# Tuning a minibinder against an acyl carrier protein, one swap at a time

Target, an acyl carrier protein from Streptosporangiaceae: MPGFTLDDLRVIMRSCGVEESLDFEGDINDIHIANLGYDSLAMLQIASLIERETSITIDDAAFAELDTPRTIIHYVNAQIVNAQIQAG

Starting binder, 94 residues: SRERRVRRFKIALEMFRRHIRELIRDYERSGGSEEALEKIERHIAGKIESAREAVRRARRRGEEEFAEEIERETREFMRDFLPEAARDVARAAQ

Backbone model:
């Protein structure tokens, strides 16, 4: 069902900035991104890569609310589903 | 576009302000614990360095106008934020 997974997010997070040494293979869904070593400026790159990989658009209001992997994954999958409904 | 990138940069600074407010609330709930205060200080220092690195990165890419804009936005943000945070931390310790 969901087209965007936690593993997809992990790949993106590892490609952004200096956080490559972090071990986040466990259940990180509810850990604030800042506590995973990614500040709100790293979120600029993460959001950009998500938009590129999924072809969705993250609006500014949504960007401001993306604070945990669960929040990010939920929003992205909702937008993928919405885009599929609009195309169908 | 450069305007969209600057706008998102400003939003990221406001997300940081919001996060520090939450950490200050944690500090207050802890009764002013040294660990909670150190976490606040670490996040503020980290944001300052992260913003400086964002400016350096933009300049390395030849994006001088973007670099100047985000440098200005950071300076303006910190001018208001740092005194505000210091007051809030002091109040939370009482």
């Amino acid at each position: 069902m969901p087209g965007f997974t936690l593993d997809d997010l992990r790949v993106i997070m590892r490609s952004c900035g200096v956080e490559e040494s972090l071990d986040f293979e466990g259940d990180i869904n509810d850990i604030h991104i800042a506590n995973l070593g990614y500040d709100s400026l790293a979120m600029l790159q993460i959001a950009s890569l998500i938009e590129r990989e999924t072809s969705i658009t993250i609006d500014d209001a949504a960007f401001a609310e993306l604070d945990t992997p669960r929040t990010i994954i939920h929003y992205v999958n909702a937008q993928i589903v919405n885009a599929q409904i609009q195309a169908g | 576009s450069r305007e969209r990138r600057v706008r998102r940069f400003k939003i990221a600074l406001e997300m940081f302000r919001r996060h520090i407010r939450e950490l200050i609330r944690d500090y207050e709930r802890s009764g002013g614990s040294e660990e909670a205060l150190e976490k606040i200080e670490r996040h503020i220092a980290g944001k300052i360095e992260s913003a400086r690195e964002a400016v350096r990165r933009a300049r390395r890419r030849g994006e001088e106008e973007f670099a100047e804009e985000i440098e200005r936005e950071t300076r303006e943000f910190m001018r208001d934020f740092l005194p505000e945070a210091a007051r809030d931390v002091a109040r939370a310790a009482q």

The site centred on the target's Ser40, Leu41, Leu44, Phe63 and Ala64. Around them lay the acidic Asp39, Glu51 and Asp60, with His32, Ala34 and Asn35 to one side. The binder's first helix covered the centre with Phe9, Ile11, Ala12 and Met15, while its arginines paired with Glu51 and Asp60. Its second helix reached the target's Asp39 through Lys47 and Ser50.

All structures here were computed, and so was every verdict on whether binding rose, fell or held; nothing was measured. Each step made one swap in the binder and was compared with the working design, the best up to that point.

## 1. Met15→Gln

Met15, on the first helix, rested against the target's Ser40, Phe63 and Ala64. Swapping it for glutamine was predicted to be harmful, and methionine stayed. The variant could not be placed reliably on the target. Glutamine has a similar length, but its polar amide probably suited the greasy Phe63 and Ala64 surface less well than a thioether did.

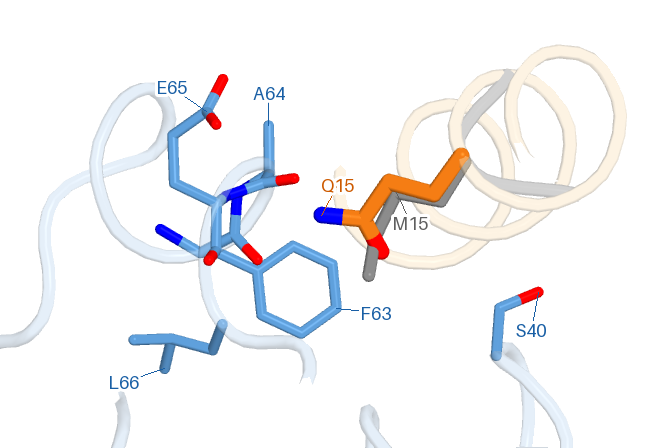
Met15→Gln laid onto the earlier pose near Ser40, Phe63 and Ala64, with the old side chain gray, the new one orange and target residues blue. Throughout, dashed lines are the polar contacts of just the one model drawn; a bond that most other predictions lack is treated as absent in the text.

## 2. Lys39→Arg

The binder's Lys39, on the second helix, only grazed the target's Asn35. Arginine was predicted to be harmless but no improvement, so it was not adopted. It made no lasting contact with the target. With the charge preserved and little contact to lose, there was presumably not much at stake.

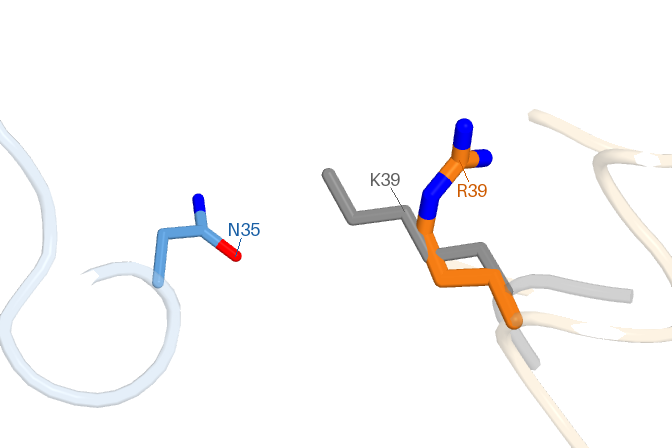
Lys39→Arg beside the target's Asn35.

## 3. His43→Ser

One helical turn along, His43 brushed the target's Ala34 and Asn35. The much smaller serine came out as harmless in the prediction, and the working design stayed as it was. Ser43 had no steady partner on the target, which suggested that the histidine's light touch had contributed little.

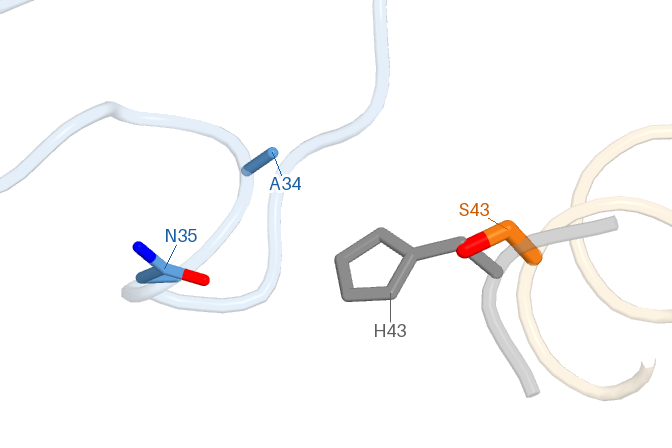
His43→Ser near the target's Ala34 and Asn35.

## 4. Arg61→Lys

Arg61, farther down the second helix, had no persistent contact with the target. Lysine here was predicted to be harmful and was dropped. No dependable binding pose emerged, and the interface contacts did not explain why.

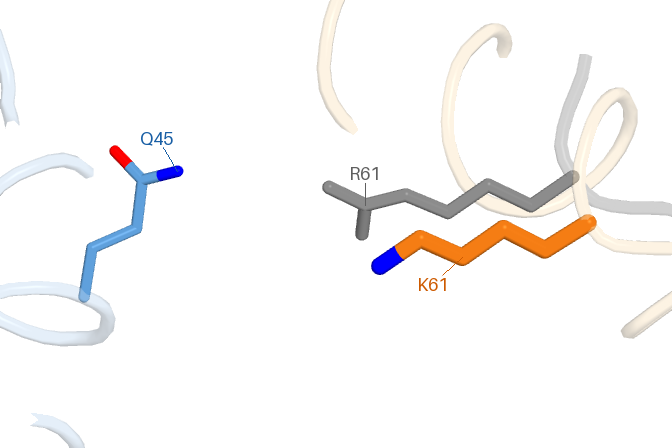
Arg61→Lys, shown with the target's Gln45.

## 5. His43→Trp

This swap put a larger ring in place of the histidine that skimmed the target's Ala34 and Asn35. The prediction was that it would be harmful, so His43 remained. The complex could no longer be modelled with confidence. Since serine had been tolerated, the position probably had limited room: shrinking the side chain cost little, whereas an indole may have crowded its neighbours.

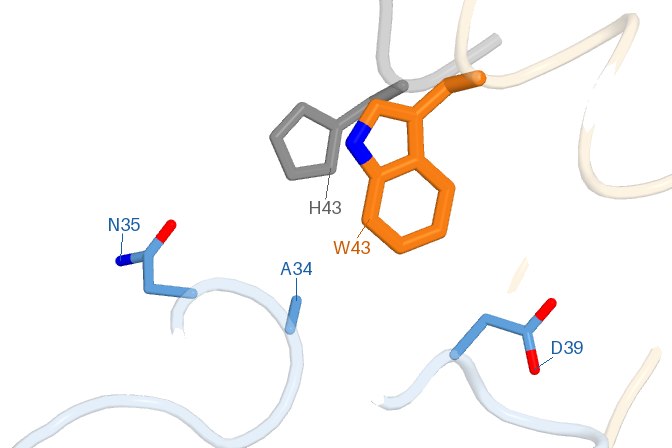
His43→Trp near the target's Ala34, Asn35 and Asp39.

## 6. Ser50→Val

Ser50, on the second helix, formed a hydrogen bond with the target's Asp39. Valine was predicted to be harmful and was set aside. The variant's placement was uncertain. Valine has no hydroxyl to offer a carboxylate, so the likely cost was a lost hydrogen bond, perhaps compounded by branched bulk next to a charge.

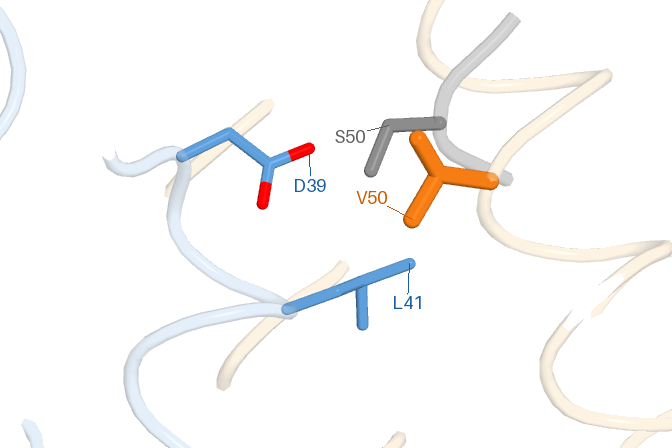
Ser50→Val beside the target's Asp39 and Leu41.

## 7. Phe16→Val

Phe16, on the first helix, made only glancing contact with the target's Ser40. A harmful effect was predicted for valine, and phenylalanine was retained. No convincing pose was found. So slight a contact hardly accounted for this, though the ring may have supported the binder's own packing.

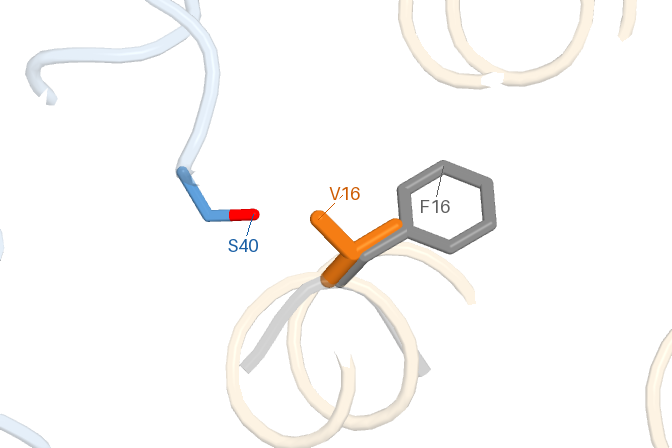
Phe16→Val laid onto the earlier pose near the target's Ser40.

## 8. Ala12→Val

Ala12 sat in the middle of the first helix's binding face, against the target's Ser40 and Leu41, and its backbone made a hydrogen bond with Ser40. Valine was predicted to be harmful, so alanine stayed. The model gave no trustworthy arrangement of the two chains. Where a backbone comes this close to the target, even two extra methyl groups may be too much.

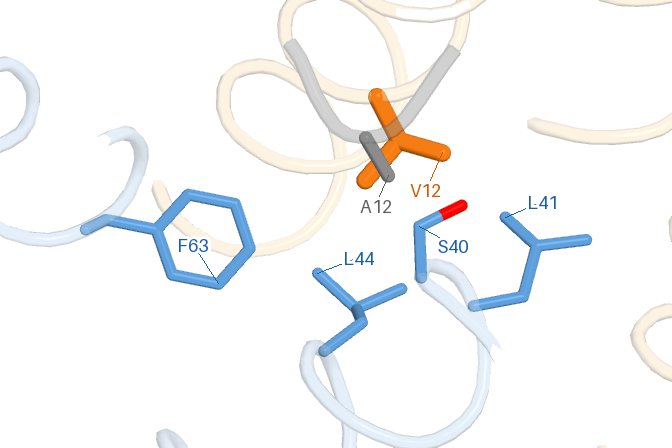
Ala12→Val among the target's Ser40, Leu41, Leu44 and Phe63.

## 9. Lys47→Ile

Lys47, on the second helix, lay against the target's Asp39 and Leu41, forming a salt bridge with Asp39 and a hydrogen bond with Ser40. Isoleucine was predicted to be very helpful, and this variant became the working design.

Ile47 gave up both polar interactions but still packed against Asp39 and Leu41. Elsewhere, the binder's Leu13 and Ser50 now met Leu41, and its Lys39 gained a hydrogen bond to the target's Asn35. A compact hydrophobic side chain probably enclosed Leu41 better. Salt bridges can be worth less than they look, because both charges must shed water to form one.

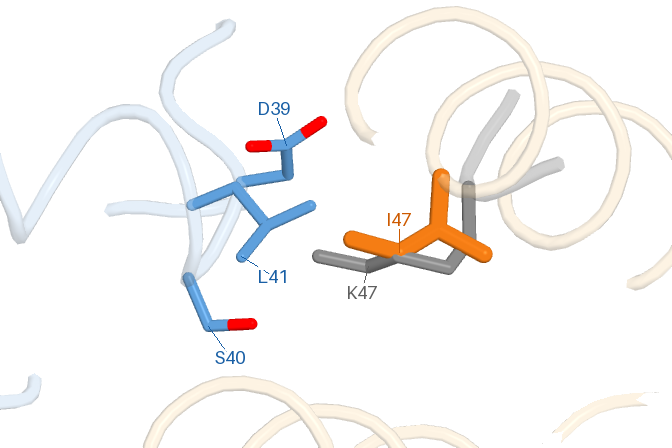
Lys47→Ile beside the target's Asp39, Ser40 and Leu41.

## 10. Ala12→Tyr

In the new working design, Ala12 kept its backbone hydrogen bond to the target's Ser40 and nestled among Ser40, Leu41, Leu44 and Phe63. Tyrosine was predicted to be severely harmful and was discarded. The variant had no well-defined pose. Together with the valine result, this pointed to a tight space that fitted a methyl group and little more.

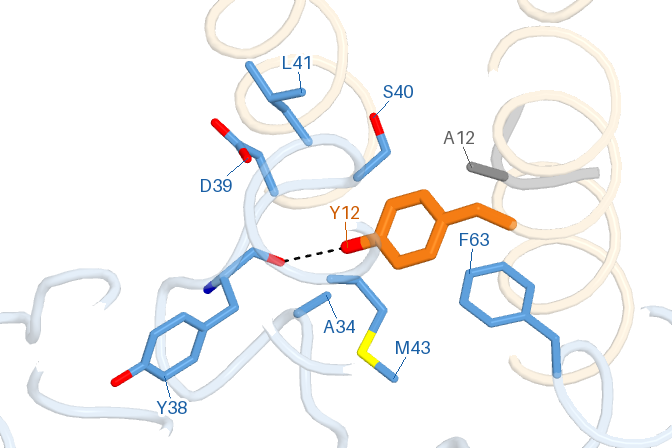
Ala12→Tyr with nearby target residues, including Asp39, Ser40, Leu41 and Phe63.

## 11. Phe16→Ala

Phe16 still only brushed the target's Ser40. Trimming it to alanine was harmful according to the prediction, and the swap was not kept. Ala16 retained that faint contact, but three others disappeared: the binder's Leu13 with the target's Leu41, His19 with His32, and Lys39 with Asn35. Both smaller replacements had now fared worse, suggesting that the ring held neighbouring parts of the binder in position.

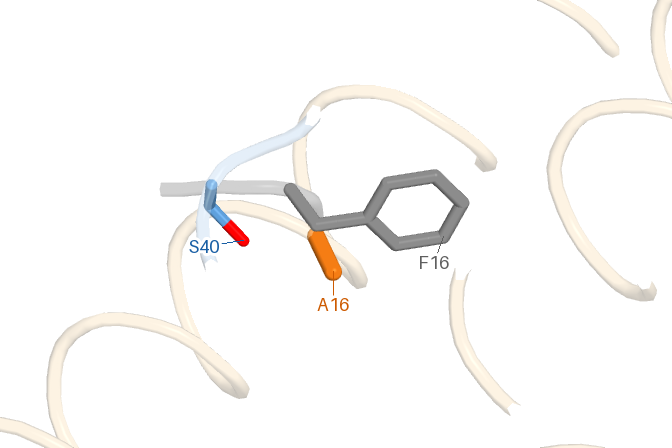
Phe16→Ala near the target's Ser40.

## 12. Leu13→Val

Leu13, on the first helix, leaned on the target's Leu41. The shorter valine was predicted to be harmful, so leucine remained. Val13 no longer packed against Leu41 and merely grazed Ser40. It probably lacked the reach to help cover the target's leucine.

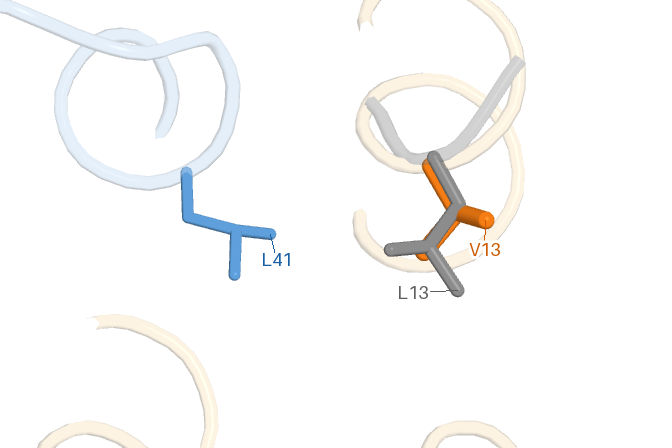
Leu13→Val beside the target's Leu41.

## 13. Arg7→Trp

Arg7, early in the first helix, formed a salt bridge with the target's Asp60. For tryptophan the predicted effect was harmful, and arginine was kept. Trp7 lay against Asp60 and the binder's Arg4 picked up a salt bridge to it, while His19 lost its packing against the target's His32. A neutral ring was likely a poorer partner for this carboxylate, and the substitute bridge apparently did not compensate.

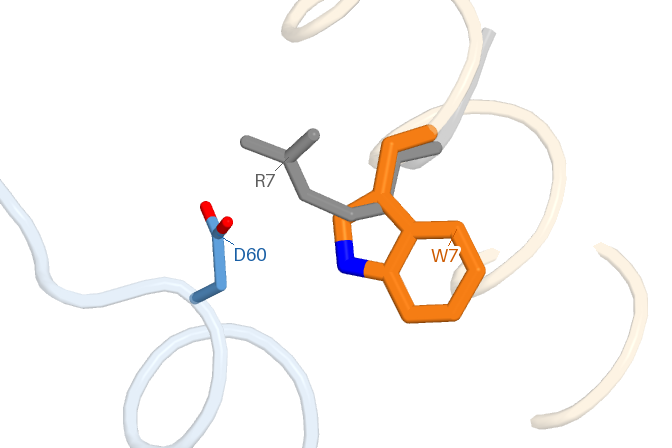
Arg7→Trp beside the target's Asp60.

## 14. Ile47→Asn

Ile47 packed against the target's Asp39 and Leu41. Asparagine was predicted to be strongly harmful, leaving isoleucine in place. Asn47 made only faint contact with Asp39, Ser40 and Leu41, and the binder's Leu13 lost its hold on Leu41. Isoleucine had now outdone both a charged and a neutral polar residue, so hydrophobic packing, beyond simply removing the charge, seemed to be its advantage.

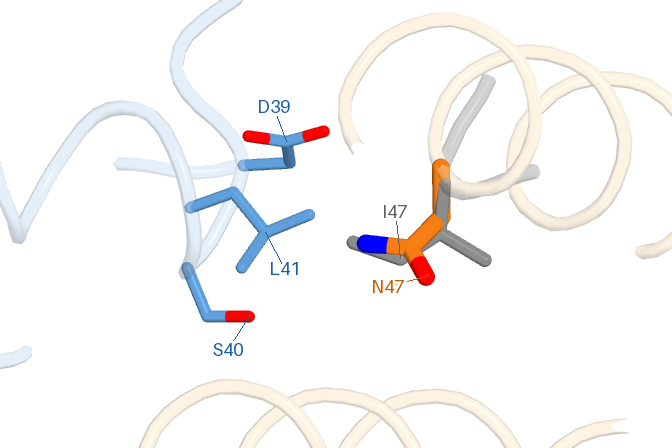
Ile47→Asn beside the target's Asp39, Ser40 and Leu41.

## 15. Glu22→Thr

Glu22, on the first helix at the rim of the interface, just reached the target's His32. Threonine was predicted to be harmless, but with no gain it was not carried forward. Thr22 made no consistent target contact, so neither the glutamate's charge nor its reach appeared important.

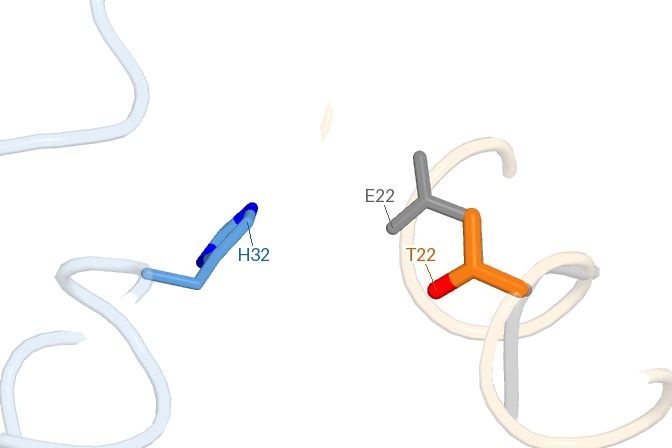
Glu22→Thr near the target's His32.

## 16. Ile11→Leu

Ile11, on the first helix, rested on the target's Asp60, Phe63 and Ala64. Its isomer leucine was predicted to be harmful and was passed over. Leu11 touched the same three residues, and the binder's Arg57 even gained a hydrogen bond to the target's Gln45. The contacts therefore did not explain the decline, though isoleucine's branching may have fitted this surface more closely.

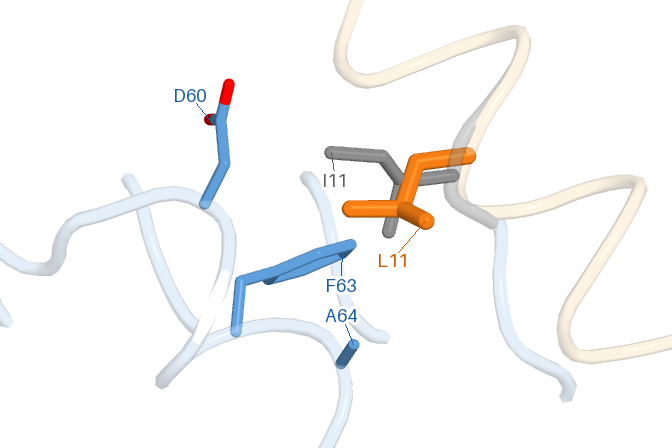
Ile11→Leu against the target's Asp60, Phe63 and Ala64.

## 17. His19→Phe

His19, on the first helix, packed against the target's His32 and Ala34 and shared a hydrogen bond with His32. Phenylalanine was predicted to be helpful and joined Ile47 in the working design.

Phe19 lost the hydrogen bond but covered His32, Ala34 and also Asn35, while the binder's His43 settled against Ala34. A slightly larger, less polar ring probably made a better lid for this patch, enough to outweigh the missing bond.

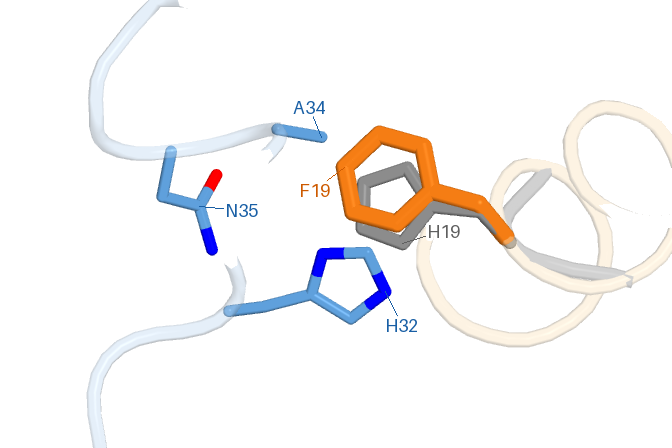
His19→Phe beside the target's His32, Ala34 and Asn35.

## 18. Phe19→Met

Phe19 lay across the target's His32, Ala34 and Asn35. The prediction for methionine was very harmful, and phenylalanine stayed. Met19 had no stable contact with the target. New interactions far along the helix, from the binder's Arg4 to the backbone of the target's Ile58 and from Arg8 to Glu51, did not make up for it. Both rings had engaged this patch while a flexible chain had not, suggesting that a flat, rigid shape mattered as well as hydrophobicity.

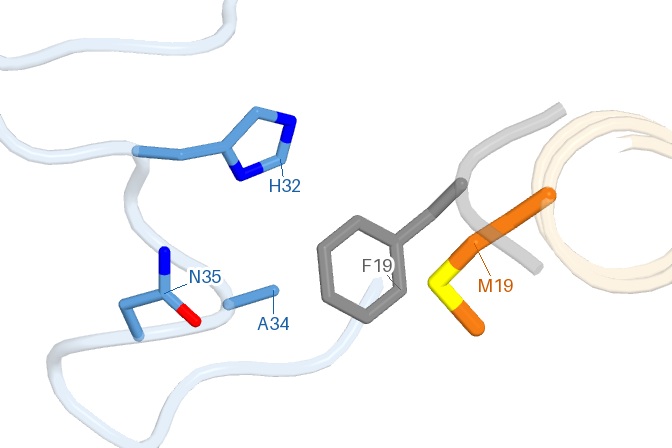
Phe19→Met beside the target's His32, Ala34 and Asn35.

## What this target wants from a binder

The best design carried two swaps, Lys47→Ile and His19→Phe. It was predicted to bind far better than the starting binder, and its interface was modelled with confidence.

Final sequence: SRERRVRRFKIALEMFRRFIRELIRDYERSGGSEEALEKIERHIAGIIESAREAVRRARRRGEEEFAEEIERETREFMRDFLPEAARDVARAAQ

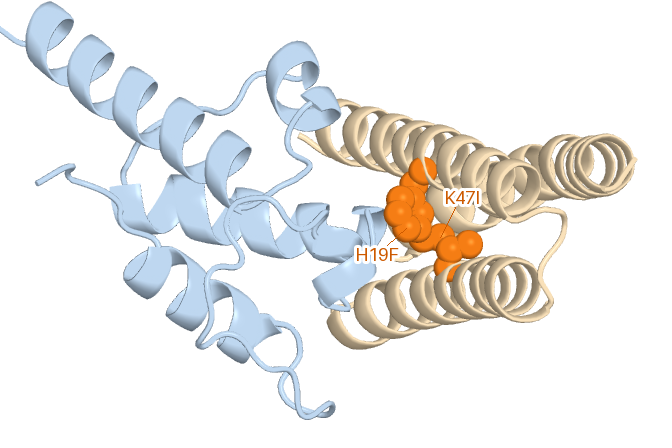
The final complex, with the target pale blue, the binder pale orange and the side chains at binder positions 19 and 47 as orange spheres.

The predictions favored hydrophobic cover for the centre of the site. The binder's Ile47 and Phe9 met the target's Leu41, while Ile11 and Met15 lay over Phe63 and Ala64. In the middle, position 12 needed to stay small, probably so its backbone could reach the target's Ser40. Position 19 did best with a nonpolar aromatic ring over the target's His32, Ala34 and Asn35. Leu13 and Phe16 were also worth keeping, possibly as support, although neither was a main contact in the final model.

Around that core, the predictions favored keeping selected polar partners: the binder's Arg7 for the target's Asp60, and Ser50 for Asp39. In the final model, Arg8 also paired with the target's Asp60 and bonded to the Ile58 backbone, and Arg18 paired with Glu65 and bonded to the Ala64 backbone, but neither arginine was varied. Binder positions 22, 39 and 43 each tolerated a swap without gaining from it.

The predictions disfavored extra bulk at binder position 12, tryptophan at 7 or 43, polar or charged side chains at 15 and 47, smaller ones at 13 and 16, and a flexible chain at 19. Even Ile11→Leu and Arg61→Lys were predicted to weaken binding, so chemical similarity alone did not make a swap safe.